# Substitutions in a nanobody against a PLAT domain-containing protein

The target is a PLAT domain-containing protein from Pseudomonadota, and the sequence used here may be a single domain of it.

Target sequence: MHKQNKTNVFATSLLALMVLNTADADEVQILAADVENSGGNRWSVNVTLQHDDTGWDHYADNWRVVDGEGSTLGERVLLHPHVDEQPFTRGLGGVVVPEGMTMVYIEAHDSVHGWTPKRLDVDLSKATGGRLRVEAE

The site combines target strand residues N46, R76, V77, T89, R90 and G91 with loop residues W56, D57, L79, H80, P81 and W115. The binder is a nanobody (VHH) of 119 residues.

Starting design: QVQLVESGGGVVQPGRSLRLSCAASGFTVGSAGNGWYRQAPGKQRELVAYIYEGSGMTRYADSVKGRFTISRDNSKNTMYLQMNSLKPEDTAVYYCAREDVGDDDSNYWGQGTQVTVSS

Here is the predicted structure of the unmutated complex.
């Protein structure tokens, strides 16, 4: 019977679980996007975020719509902290999506850590009646 | 309809002062939170100063604290940014903004006014 090194086995399992639980708490969470075609190539975008805003020193301060190349199609400045209003939703009208483009991505920003690496993928080809809601998994 | 119009930008030497104005229509400046934001070439739009509805409490970006003062005059429905001891890094387009009270709506922005600080 092999004597396993308890530290190596438990540390690996505990670290994996603890990292998953704690990593999500510090990032801006992009919970949902509601998009609506407002005519032609133009879309209204409403994004729901969650972040443990503490005040002006640390808060979700921006989100944006980008294409697959990372180019910004629209940017929504979040004017102030939302310490008590969590989760919260803010919109951006008149987002121009080039003809033929169907995939766009939502990215979020906080005043301390910058743009989060996790995106919300929005496949506009799935819109029905010019409307689509996408939720995080 | 909500409208915000900035004025008072210009070209000045370092160490000088400018006063920006943000004339509001379609709402009362004291009834909503308002702020000044700026955008330099190649940079994100960033907070400069914010004034809360009601109380008039203020908040400043660290880079302008002690040099800039936000204020409002409810009788003129106008918000101001007094900018003293200007530095080249203050060069930007300055925007005033008001948050829409609805969760689904965009912010209201003025058109911006250019401030250039150079010798």
């Amino acid at each position: 019977m092999h004597k396993q090194n308890k530290t190596n086995v438990f540390a690996t399992s505990l670290l994996a679980l603890m990292v998953l639980n704690t990593a999500d708490a510090d990032e801006v969470q992009i919970l949902a996007a509601d998009v609506e075609n407002s005519g032609g190539n133009r879309w209204s975008v409403n994004v729901t975020l969650q972040h443990d805003d503490t005040g002006w020193d640390h808060y979700a301060d921006n989100w944006r719509v980008v294409d697959g190349e990372g180019s910004t199609l629209g940017e929504r400045v979040l004017l102030h902290p939302h310490v008590d209003e969590q989760p919260f939703t803010r919109g951006l009208g008149g987002v121009v999506v080039p003809e033929g483009m169907t995939m766009v991505y939502i990215e979020a920003h906080d005043s301390v850590h910058g743009w989060t690496p996790k995106r919300l993928d929005v496949d506009l080809s799935k819109a029905t009646g010019g409307r689509l809601r996408v939720e995080a998994e | 309809q909500v409208q915000l119009v900035e004025s008072g930008g210009g070209v000045v030497q370092p160490g000088r002062s400018l006063r920006l104005s943000c004339a509001a229509s379609g709402f009362t400046v004291g009834s909503a939170g308002n702020g000044w934001y700026r955008q330099a070439p190649g940079k994100q739009r960033e907070l400069v100063a914010y004034i809360y509805e009601g109380s008039g409490m203020t908040r400043y970006a660290d880079s302008v604290k002690g040099r800039f003062t936000i204020s409002r005059d409810n009788s003129k429905n106008t918000m101001y940014l007094q900018m003293n001891s200007l530095k080249p890094e203050d060069t930007a387009v300055y925007y005033c903004a008001r948050e829409d009270v609805g969760d689904d709506d965009s912010n209201y922005w003025g058109q911006g006014t250019q401030v250039t600080v150079s010798s």

Residues are numbered sequentially along each chain, not by an antibody scheme. Every structure and every effect on binding described here comes from computation rather than experiment. Each variant is built on and compared with the current lead, which at first is the starting design.

## R59E + N107K

Binder R59, in CDR2, rests against target W56 and forms a salt bridge with target D57. Binder N107, in CDR3, hydrogen-bonds to the target's R76 and V77 backbone and lies against its L79. If we introduced R59E + N107K, should we expect the binder to improve?

No, expect a steep decline. The variant cannot be reliably placed on the target, and the starting design stays. Charge repulsion is a plausible cause, since glutamate would face target D57 and lysine would approach target R76, but the two effects cannot be separated.

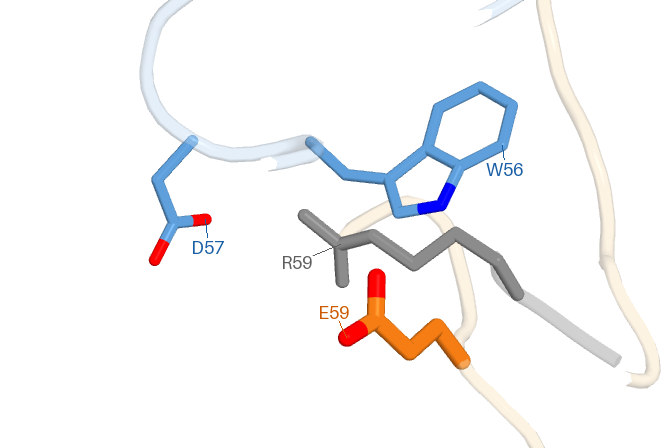
R59E beside target W56 and D57, with the old side chain in gray, the new one in orange and target residues in blue. The close-ups each come from a single predicted structure, whose polar contacts are dashed; the text goes by what most predictions agree on, which may be fewer bonds.

## Y50V

Binder Y50, in CDR2, sits against the rings of target W56 and H80. Would the Y50V variant outcompete the current lead for the target?

No, it is predicted to lose by a wide margin. No dependable bound structure emerges. Valine is hydrophobic but probably too short to fill the space that the flat tyrosine ring occupies.

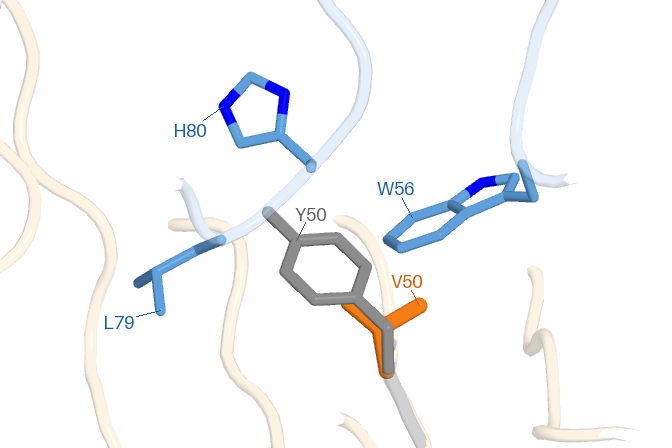
Y50V laid onto the earlier design's pose, with target W56, L79 and H80.

## D103N

Binder D103, in CDR3, leans on target T89. Does D103N make the binder–target association less stable?

No, predicted stability is about the same, and the current lead is unchanged. The asparagine only grazes target N46, and binder R45 loses its contact with target V77. Asparagine keeps the shape of aspartate without its charge, so that charge seems to matter little here.

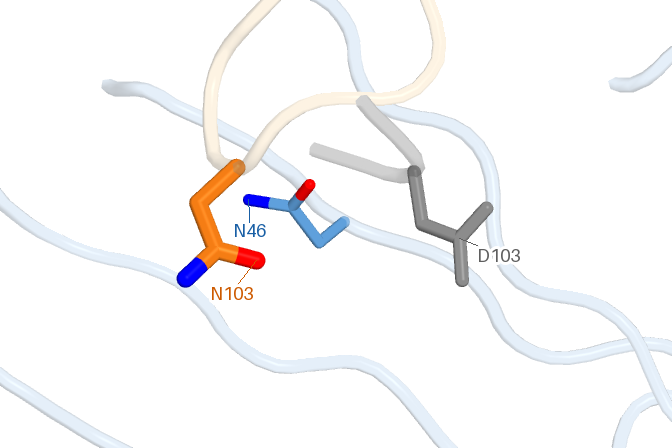
D103N near target N46, with the old binder laid onto the new pose.

## D105V + N107Y

In CDR3, the backbone of binder D105 hydrogen-bonds to target R76, while binder N107 engages target R76, V77 and L79. True or false: with D105V + N107Y, the binder no longer binds the target as well as the current lead.

True, it is predicted to bind far less well, and its position on the target becomes uncertain. A bulky tyrosine may not fit where asparagine makes short-range hydrogen bonds, and valine may constrain the loop. Either or both could be responsible.

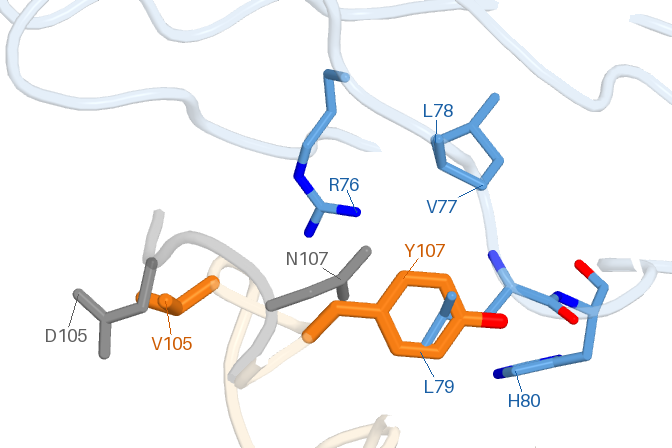
D105V + N107Y laid onto the earlier design's pose, with target R76, V77, L78, L79 and H80.

## Y50L + S106T

Binder Y50 contacts target W56 and H80, whereas binder S106, in CDR3, only brushes target R76, G91, L92 and G93. Does Y50L + S106T reduce the binder's affinity for the target?

Yes, predicted affinity falls sharply, and the modelled complex is too uncertain to read contacts from. Loss of the aromatic ring is the natural suspect, given Y50V, although a contribution from S106T cannot be excluded.

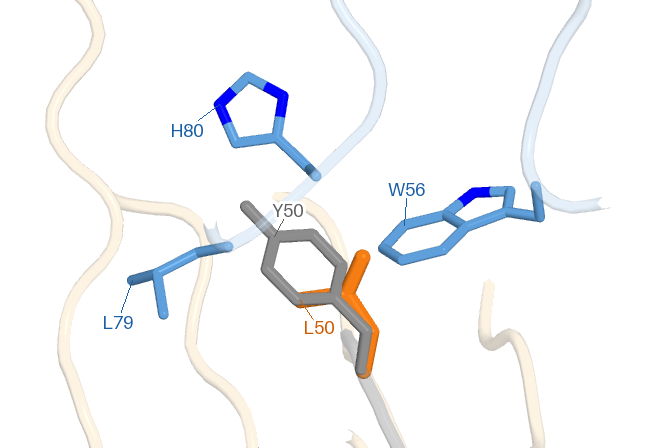
Y50L laid onto the earlier design's pose, with target W56, L79 and H80.

## A97D + R98Q

At the base of CDR3, binder A97 nestles against target L79, which binder R98 touches only lightly. If we introduced A97D + R98Q, should we expect the binder to improve?

No, expect a large decline, with no trustworthy binding geometry. Burying an aspartate against leucine would probably be costly, and removing the arginine might also disturb the loop. Neither substitution is tested alone.

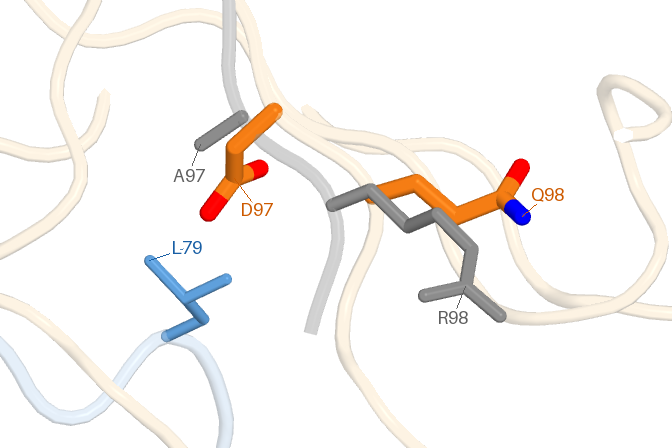
A97D + R98Q laid onto the earlier design's pose, with target L79.

## D105L

Binder D105 hydrogen-bonds to target R76 through its backbone rather than its acidic side chain. Would the D105L variant outcompete the current lead for the target?

Yes, it is predicted to, and it becomes the current lead. Binder L105 forms a backbone-to-backbone hydrogen bond with target G91. Leucine favors extended conformations more than aspartate does, so it may help this part of CDR3 line up with the target strand.

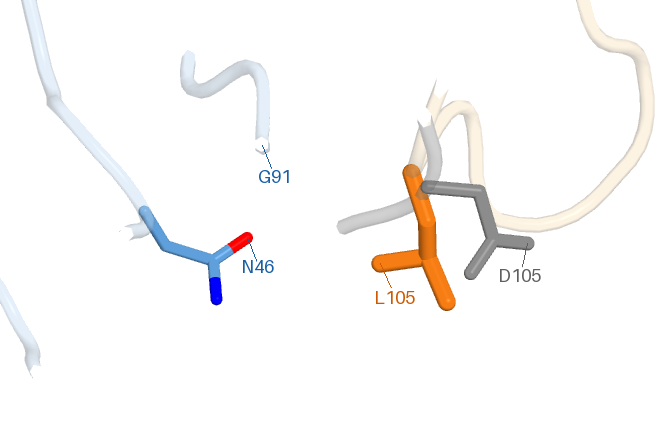
D105L with target N46 and G91.

## N107E

The amide-bearing binder residue N107 hydrogen-bonds to target R76 and the backbone of target V77, and rests on target L79. Does N107E make the binder–target association less stable?

Yes, the computed association is less stable, so the D105L design remains the current lead. The new contacts cannot be assigned with confidence. A negative charge might suit target R76, but glutamate is one carbon longer than asparagine and may overshoot the available space.

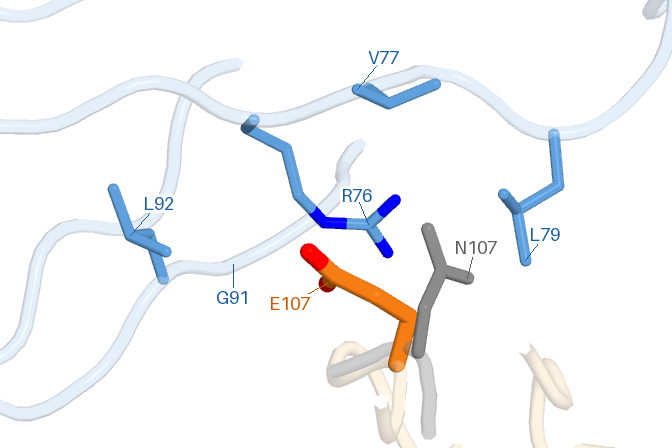
N107E with target R76, V77, L79, G91 and L92.

## N107D

Aspartate also places a negative charge where binder N107 meets target R76, V77 and L79. True or false: with N107D, the binder no longer binds the target as well as the current lead.

False; it is predicted to bind about as well, though the substitution is not carried forward. Binder D107 forms a salt bridge with target R76 and stays against target L79, but the hydrogen bond to the target's V77 backbone is gone. The exchange appears roughly even. Comparison with N107E suggests that length matters more here than whether the side chain is neutral or acidic.

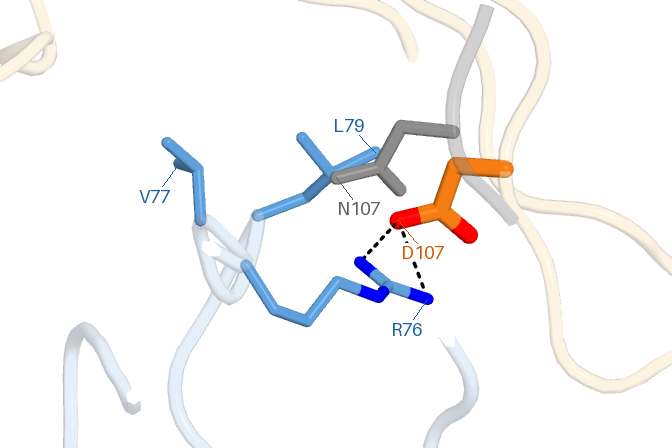
N107D with target R76, V77 and L79.

## Y50W

In the current lead, binder Y50 fits against target W56, L79 and H80. Does Y50W reduce the binder's affinity for the target?

Yes, computed affinity drops greatly, and no convincing complex is found. The larger ring system probably crowds its neighbors. Together with the valine and leucine variants, this suggests that the position needs the size and shape of tyrosine, beyond simple hydrophobicity.

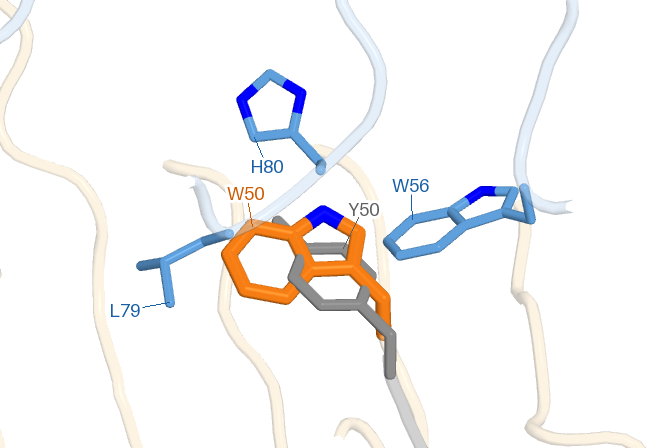
Y50W with target W56, L79 and H80.

## D100S

Binder D100, in CDR3, has no consistent contact with the target. If we introduced D100S, should we expect the binder to improve?

Yes, a large improvement is expected, and D100S joins D105L in the current lead. Binder S100 hydrogen-bonds to target R90. Next door, binder E99 gains a salt bridge with target R76 and a hydrogen bond to the target's L79 backbone, while giving up its hydrogen bond to target H80. Binder N107 loses its packing against target L79. A small neutral residue may ease repulsion within this acidic loop and let it settle more favorably on the target.

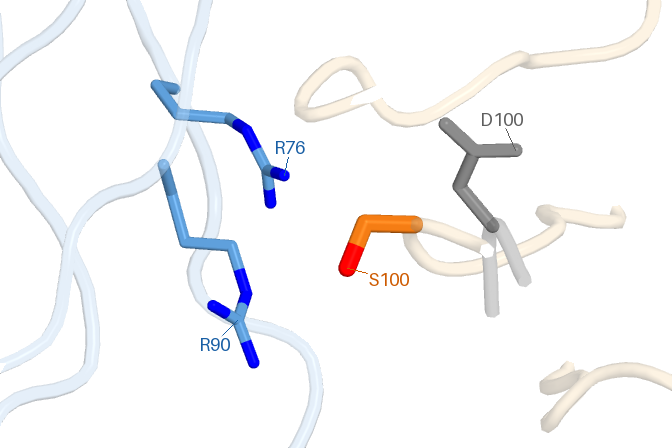
D100S with target R76 and R90.

## D104G

Binder D104 is another CDR3 aspartate without a lasting partner on the target. Would the D104G variant outcompete the current lead?

No, it is predicted to lose and is set aside. The glycine only skims target R76 and R90. The hydrogen bonds from binder S100 to target R90 and from binder E99 to the target's L79 backbone disappear, as does packing of binder L105 against target R90. In return, binder E99 hydrogen-bonds to target H80, and binder N107 hydrogen-bonds to target R76 and meets target L79. Glycine's flexibility may loosen a useful loop conformation.

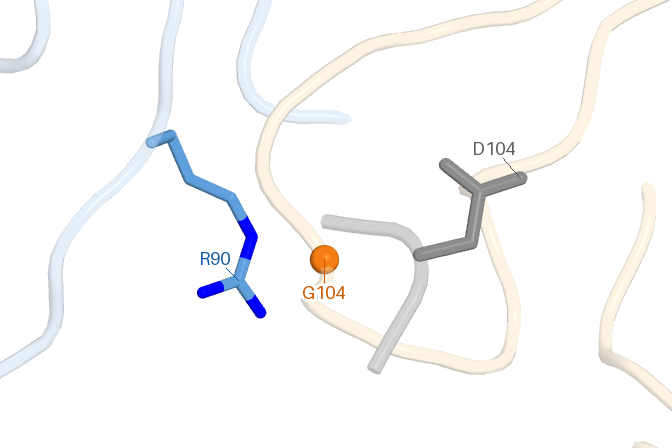
D104G near target R90, with the old binder laid onto the new pose.

## D103P

In the current lead, binder D103 makes no persistent contact with the target. Does D103P make the binder–target association less stable?

Yes, the modelled association is less stable, and the current lead stands. Proline finds no steady partner either. Binder E99 loses its salt bridge with target R76 and its hydrogen bond to the target's L79 backbone, although binder N107 regains contact with that leucine. Since asparagine is tolerated here in the starting design, proline's backbone restriction is a likelier cause than the loss of charge.

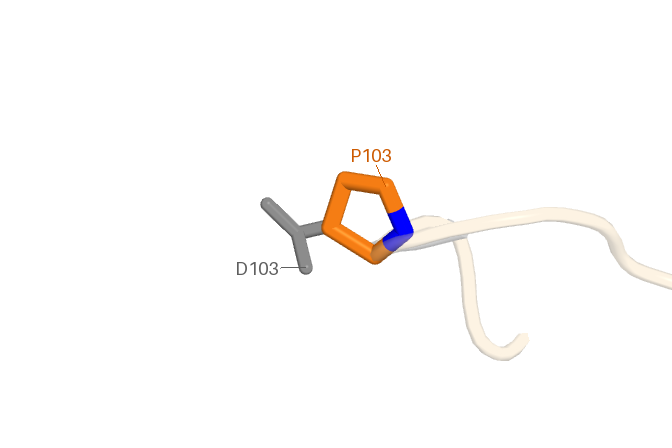
D103P, with no target residue close enough to be drawn.

## N34M + E99D

Binder N34, in CDR1, has no regular target contact. Binder E99, in CDR3, forms a salt bridge with target R76, hydrogen-bonds to the target's L79 backbone and lies against target L79 and H80. True or false: with N34M + E99D, the binder no longer binds the target as well as the current lead.

False; it is predicted to bind better, and both substitutions enter the current lead. Binder D99 rests on target L79 and hydrogen-bonds to target H80, without the salt bridge or the backbone bond, and binder N107 again contacts target L79. Binder M34 still does not engage the target. The shorter acid may fit more comfortably, or methionine may improve packing within the binder, but the contacts do not settle which matters.

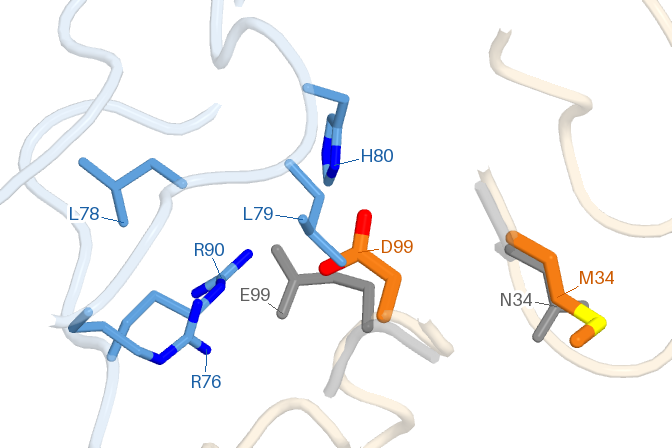
N34M + E99D with target R76, L78, L79, H80 and R90.

## Y52I

Binder Y52, in CDR2, both presses against target W56 and hydrogen-bonds to it. Does Y52I reduce the binder's affinity for the target?

Yes, predicted affinity decreases, so the tyrosine stays. Isoleucine makes no sustained contact with the target, probably because it has neither the reach of the ring nor a hydroxyl group.

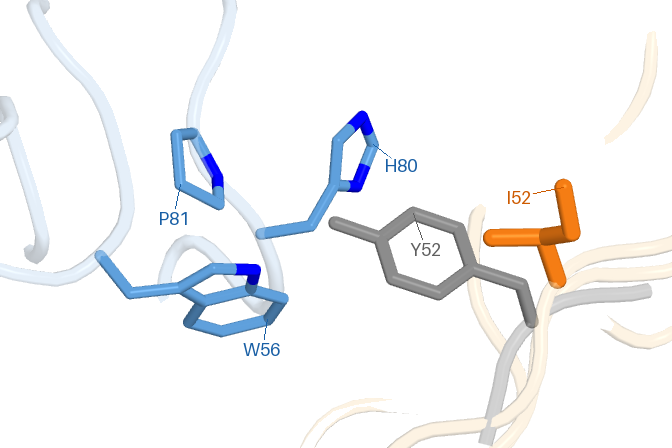
Y52I with target W56, H80 and P81.

## The final design and what the target wants

The best design overall carries N34M + E99D + D100S + D105L. It is predicted to bind far better than the starting design, and its interface is modelled with confidence.

Final design: QVQLVESGGGVVQPGRSLRLSCAASGFTVGSAGMGWYRQAPGKQRELVAYIYEGSGMTRYADSVKGRFTISRDNSKNTMYLQMNSLKPEDTAVYYCARDSVGDDLSNYWGQGTQVTVSS

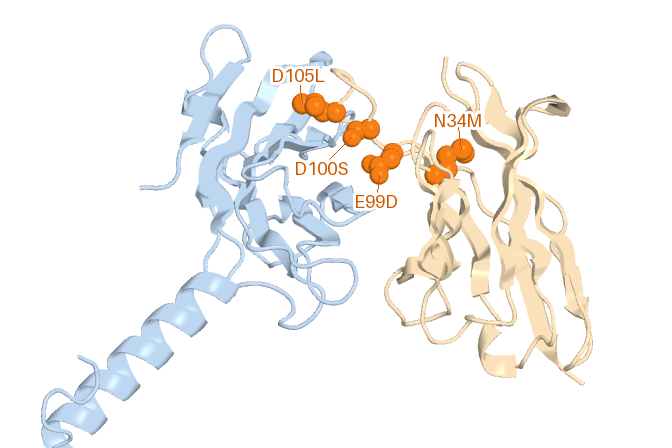
The whole final complex, with the target in pale blue, the binder in pale orange and side chains that differ from the start as orange spheres.

The predictions favor a binder that surrounds target W56 and L79. Binder L47, Y50, Y52 and R59 gather around the tryptophan, with R59 also pairing with target D57. Binder Y37, Y50, A97, D99, N107 and W109 cover the leucine, although the framework positions are not varied here. Tyrosine is preferred at binder positions 50 and 52. Paired substitutions give weaker support for keeping a positive charge at 59 and a small nonpolar residue at 97.

Along target R76, V77, R90 and G91, the predictions favor a CDR3 with a small neutral hydrogen-bonding residue at 100, leucine at 105 and a short asparagine or aspartate at 107. Aspartate at binder position 99 is favored in combination with methionine at 34. The predictions disfavor aliphatic or oversized replacements for binder Y50, longer side chains at 107, proline at 103 and glycine at 104. Those last two suggest that loop residues can shape the interface even when they scarcely touch the target.